How can a small protein cover a patch of aliphatic and aromatic side chains while also satisfying the charged groups and exposed loop backbone around it? That is the problem posed by this site on toxin CcdB from Burkholderiales, approached here with an 84-residue minibinder. Every structure and every verdict on binding comes from prediction, not measurement.

Target sequence: MARFDVYRHPDTALRKLTPYLLDVQNNFIDRVASRVVIPLRHAAAFGPRMRDLNPLFDIAGEDVVLDSAALAAFPAAGLKQPVASLLTHRDDIVVALDTLFGSY

Starting binder: SNSEILKRFVGRGIKMILLYDPDTGEYALIVRYRDEEGGDNIFPLPVAAKAVDLLIDYINTLDLNRIPPEEVIARVARFLEEHS

Each trial alters the parent sequence, meaning the best design so far, and only replacements predicted to be beneficial carry forward. Residues belong to the binder unless assigned to the target.

## Trial 1

Q: On strand 2, I17 rests against target L100 and F101, and L19 against target L71. What do I17→L and L19→I do together?

A: The modelled interaction gets stronger, and both enter the parent sequence. L17 keeps the same partners, while I19 meets target A72. Different branching probably improves the fit, though neither replacement can be credited separately.

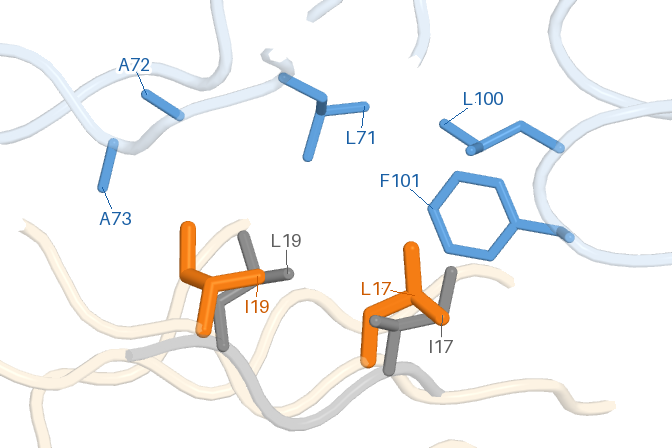
I17→L and L19→I near target L71, A72, L100 and F101, with old side chains gray, new ones orange and target residues blue. Throughout, dashed lines are the polar contacts of just the one model drawn; the text follows the consensus of the predictions, so the two can differ.

## Trial 2

Q: D40, on strand 4, forms a salt bridge with target R3 and hydrogen bonds with target N26 and Y104. How does D40→Y fare?

A: It is predicted to be deleterious. Of those links, only the backbone bond to target N26 survives, and R32 also loses contacts. The carboxylate seems to organize this polar region.

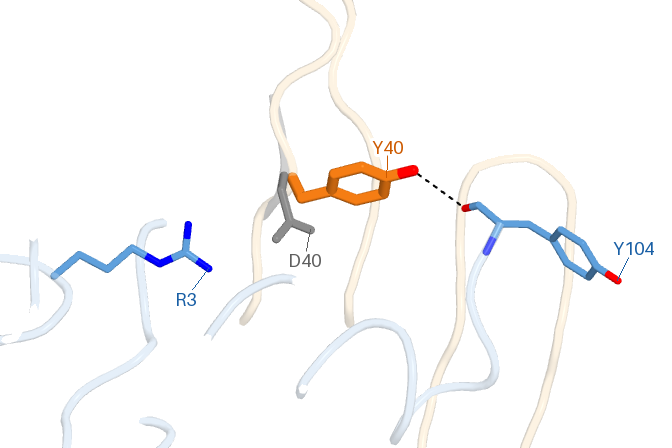
D40→Y beside target R3 and Y104.

## Trial 3

Q: From strand 3, R32 pairs with target D98, lies against target F101, and hydrogen-bonds to target L97 and Y104. What follows from R32→L?

A: The modelled interaction gets much weaker. L32 reaches only target F101, and K15, Y33 and R34 lose contacts with the target's C-terminal end. Leucine presumably lacks the necessary length and charge.

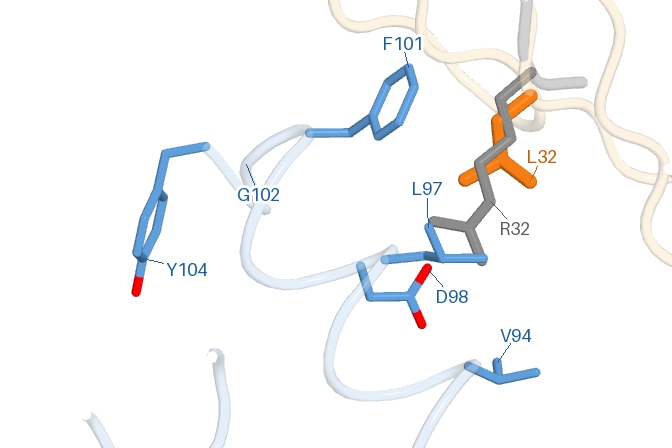
R32→L among target L97, D98, F101 and Y104.

## Trial 4

Q: I19 sits against target A72. What is the effect of I19→Y?

A: Predicted binding weakens greatly, and the binder can no longer be placed reliably. An aromatic ring may be too bulky for a space that accepts leucine or isoleucine.

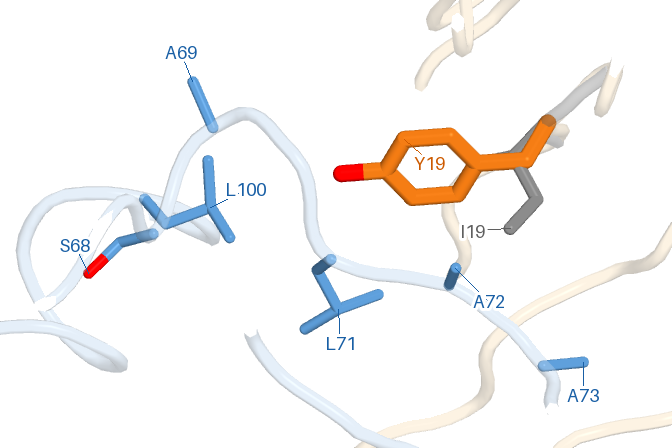
I19→Y overlaid on the earlier pose, near target L71, A72 and A73.

## Trial 5

Q: R8, on strand 1, grazes target L100. What does R8→M do?

A: It is predicted to be neutral. Methionine only brushes target L100 and F101, suggesting that neither side chain contributes much.

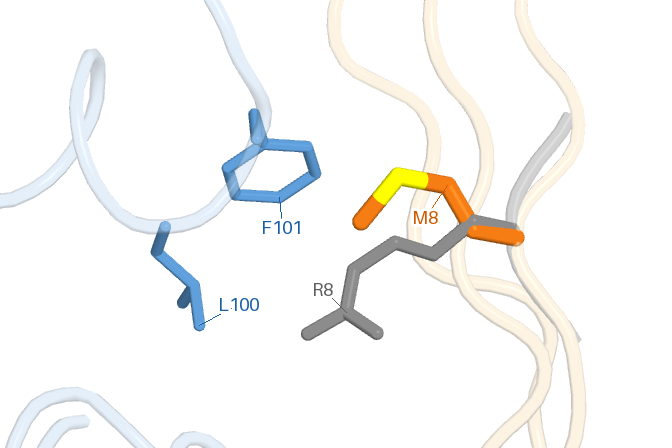
R8→M near target L100 and F101.

## Trial 6

Q: N41, on strand 4, leans on target N27. What happens with N41→R?

A: A much weaker modelled interaction results. The arginine finds no stable partner, the binder shifts, and K15 and R32 lose hydrogen bonds. A long, charged side chain may not fit the original arrangement.

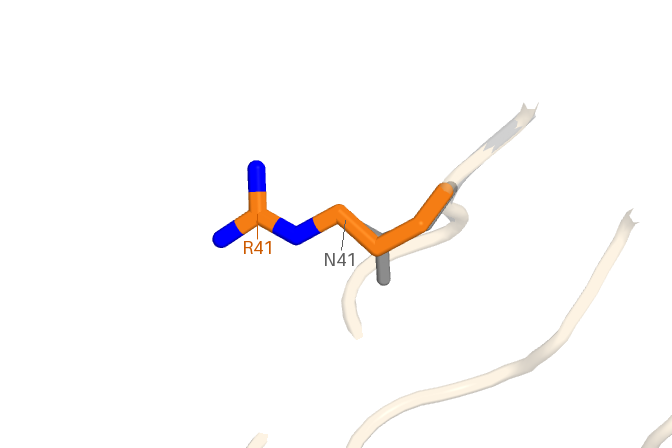
N41→R, with the old binder overlaid on the new pose.

## Trial 7

Q: I5, on strand 1, skims target A69 and L100, while P44, on strand 4, nestles against target S34, R35, V36 and A73. How do I5→V and P44→T fare?

A: The pair is predicted to be strongly deleterious, and no trustworthy placement emerges. Losing the well-packed proline is the likelier cause, but the two effects are not separated.

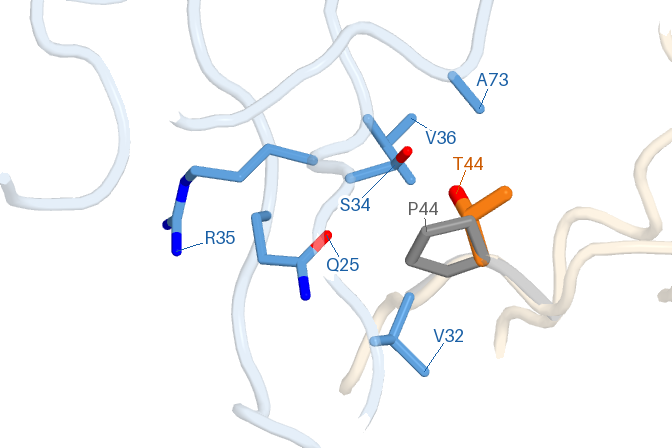
P44→T overlaid on the earlier pose, near target S34, R35, V36 and A73.

## Trial 8

Q: S3, in the N-terminal loop, lightly contacts target A69 through A72. What comes of S3→M?

A: The modelled interaction weakens. Methionine settles against target A70 and L71, but N2 loses its hydrogen bond to target R41. The added bulk may displace the binder's loop.

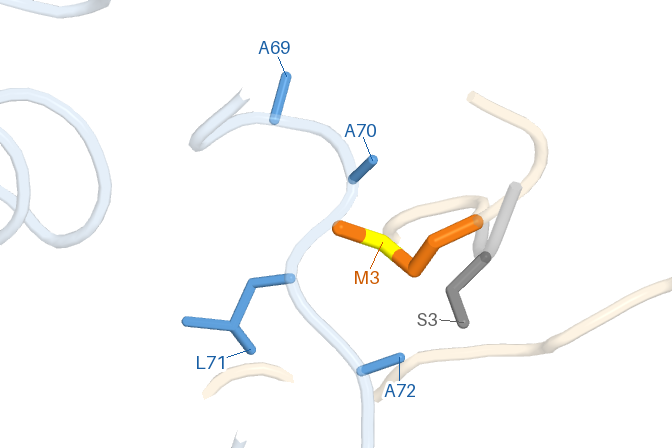
S3→M beside target A69 through A72.

## Trial 9

Q: P44 contacts target S34, R35, V36 and A73. What does P44→I do?

A: The prediction is strongly deleterious. Isoleucine keeps most of those partners, yet I19 leaves target A72 and R32 loses its hydrogen bond to target L97. Proline's compact ring may help seat the whole sheet.

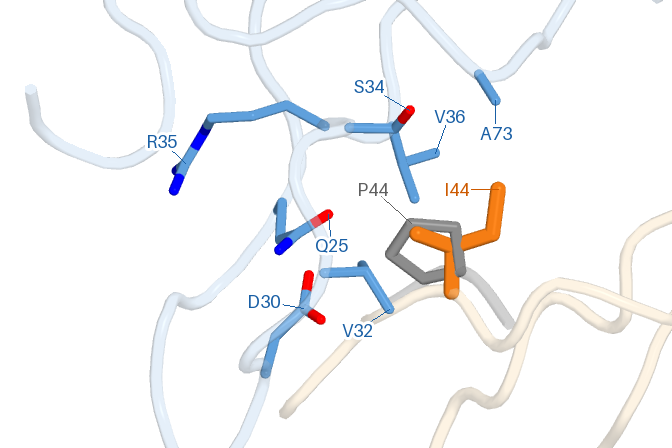
P44→I against target S34, R35, V36 and A73.

## Trial 10

Q: Loop residue G13 makes glancing contact with target Y104. How does G13→D compare?

A: It is predicted to be beneficial and joins the parent sequence. Aspartate's contact is just as marginal, so the contacts do not explain the gain.

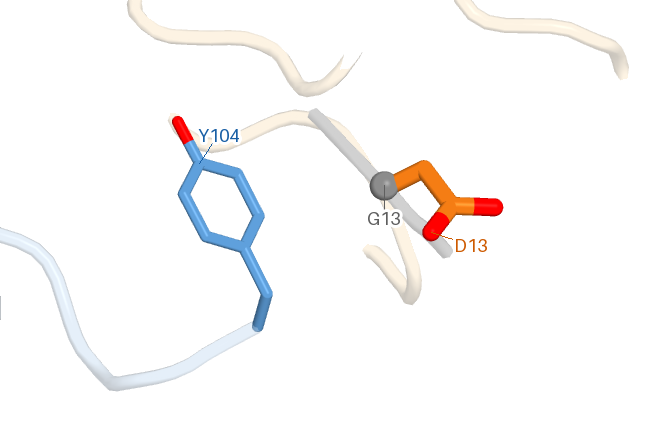
G13→D near target Y104.

## Trial 11

Q: D21, on strand 2, has no consistent target partner. What follows from D21→M?

A: The modelled interaction strengthens, and M21 is kept. It covers target A72 and A73, while S3 gains a hydrogen bond to the backbone of target A70. A nonpolar chain probably suits these alanines better than a carboxylate.

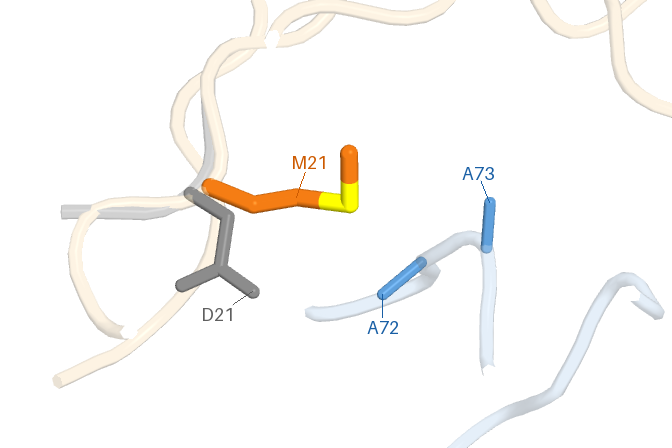
D21→M beside target A72 and A73.

## Trial 12

Q: On strand 4, I42 fits against target V24, Q25, V36 and F101, and F43 against target N27. What do I42→L and F43→W do?

A: Together they weaken the modelled interaction. L42 trades target Q25 and V36 for target L97 and loses backbone pairing with target N26, while W43 meets target I29 and V32. Either replacement might unsettle the strand.

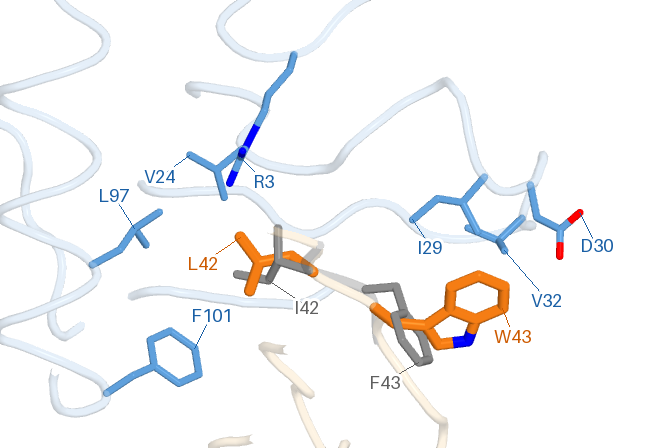
I42→L and F43→W among target V24, I29, V32, L97 and F101.

## Trial 13

Q: S3 hydrogen-bonds to the backbone of target A70 and L71, and K15, on strand 2, contacts target F101, S103 and Y104. How do S3→I and K15→H fare?

A: This combination is predicted to be deleterious. H15 engages target F101 through Y104, but I3 exchanges hydrogen bonds for nonpolar contact, and N2 and I19 lose their partners. Those losses apparently outweigh the additions.

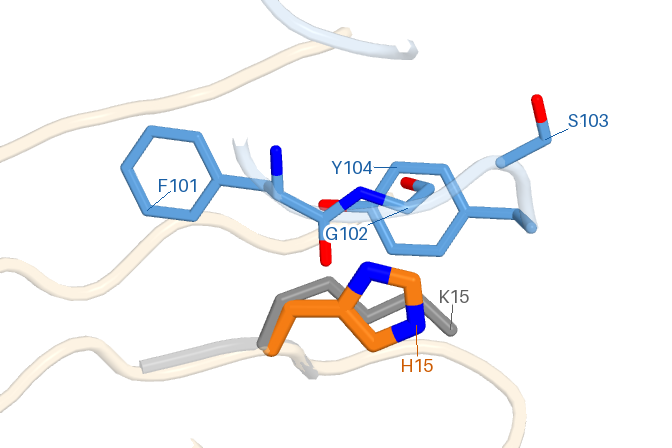
K15→H beside target F101 through Y104.

## Trial 14

Q: M21 covers target A72 and A73, while N41 now only brushes target N26, N27 and Y104. What happens with M21→Y and N41→T?

A: The modelled interaction becomes far weaker. Y21 retains only target A72, T41 meets target I29, and N2 loses its contacts. Either replacement could be shifting the fit.

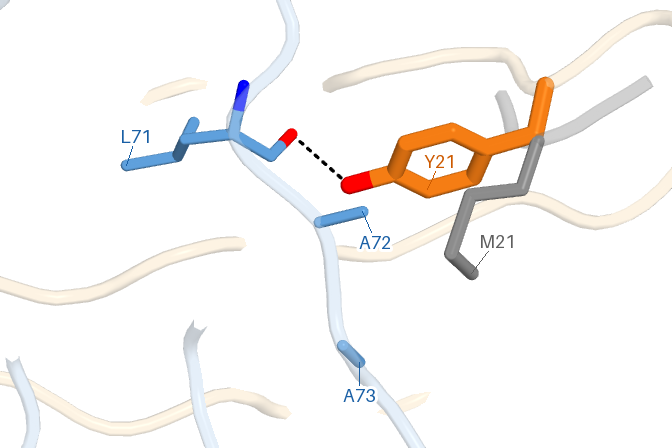
M21→Y near target L71, A72 and A73.

## Trial 15

Q: S3 bonds to the backbone of target A70 and L71. What does S3→I do alone?

A: It is predicted to be strongly deleterious. I3 lies against target A69 through L71 without those bonds, and N2 and I19 again lose their partners. As with methionine, bulk seems to disturb the loop. The milder loss in trial 13 suggests that H15 partly compensates there.

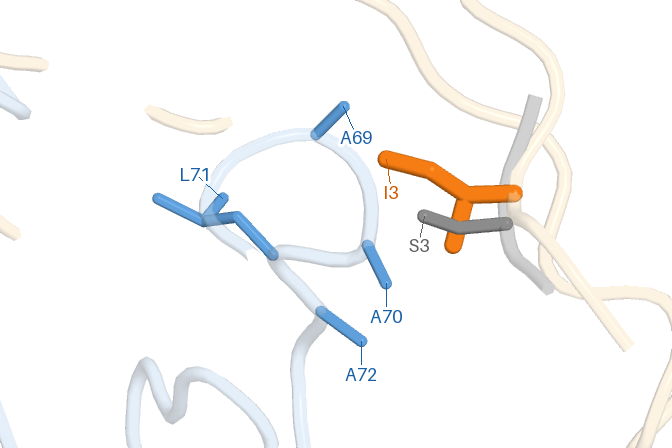
S3→I beside target A69 through A72.

## Trial 16

Q: Loop residue E36 has no lasting target contact, and F43 rests on target N27. What comes of E36→R and F43→L?

A: The modelled interaction is essentially unchanged. R36 stays unengaged, L43 grazes target Q25 and V36, and N41 gains a hydrogen bond to target N26 as I42's bonding there rearranges. Gains and losses may cancel.

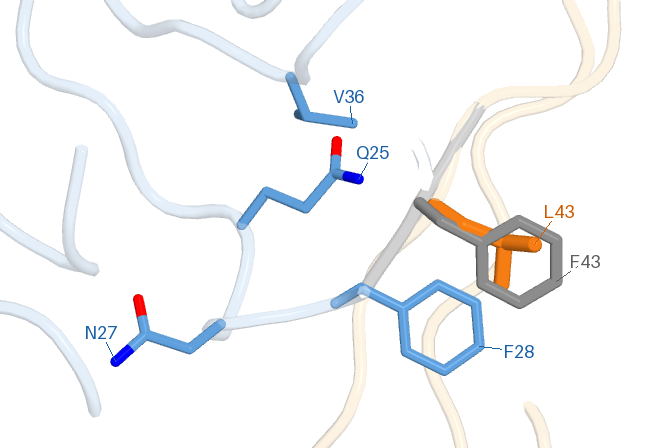
F43→L near target Q25, N27 and V36.

## Trial 17

Q: I42 sits among target V24, Q25, V36 and F101, its backbone paired with target N26. How does I42→K fare?

A: Predicted binding drops sharply. The binder adopts another pose, with lysine reaching target D98 and Y104. The original, largely nonpolar pocket probably cannot accommodate a charge.

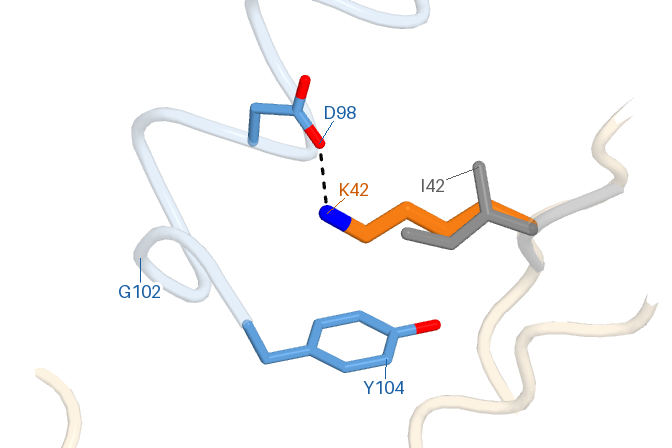
I42→K near target D98, G102 and Y104, with the old binder overlaid on the new pose.

## Trial 18

Q: E71, on helix 2, makes no persistent target contact. What does E71→D do?

A: The prediction is neutral. Aspartate also stays off the interface, where shortening an acidic side chain presumably matters little.

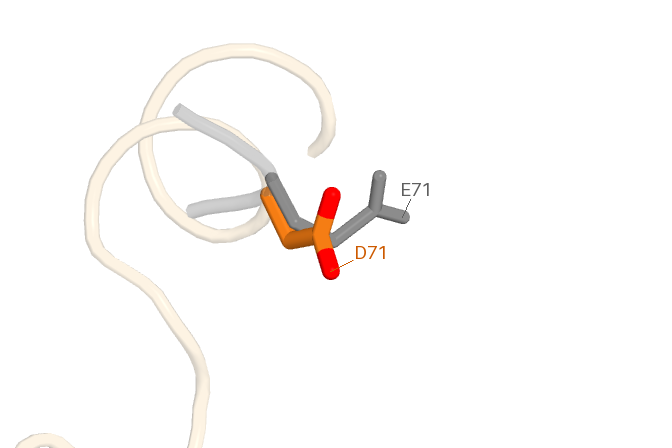
E71→D in close-up.

## What the target favors

The best design carries G13→D, I17→L, L19→I and D21→M, and its modelled interaction is much stronger than the starting binder's.

Final binder: SNSEILKRFVGRDIKMLLIYMPDTGEYALIVRYRDEEGGDNIFPLPVAAKAVDLLIDYINTLDLNRIPPEEVIARVARFLEEHS

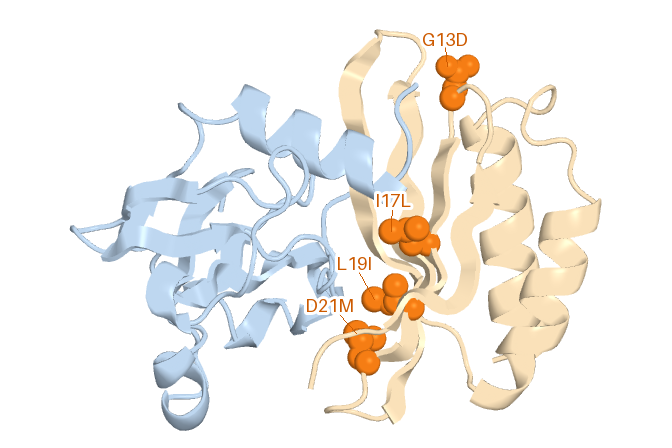
The final complex, with the target pale blue, the binder pale orange and side chains that differ from the start as orange spheres.

The predictions favor an aliphatic sheet face: L17, I30 and I42 around target F101, I19 and M21 over target A72 and A73, and P44 against target S34 and V36. Around it, they favor specific polar partners: R32 for target D98, D40 for target R3, and a small hydrogen-bonding serine at position 3. Aspartate is preferred to glycine at 13 for unclear reasons, while positions 8, 36, 43 and 71 tolerate some change.

They disfavor bulk at 3, tyrosine at 19, arginine at 41, lysine at 42, and giving up either salt bridge or the proline at 44. Added nonpolar contact appears to help predicted binding when it leaves the surrounding hydrogen bonds intact.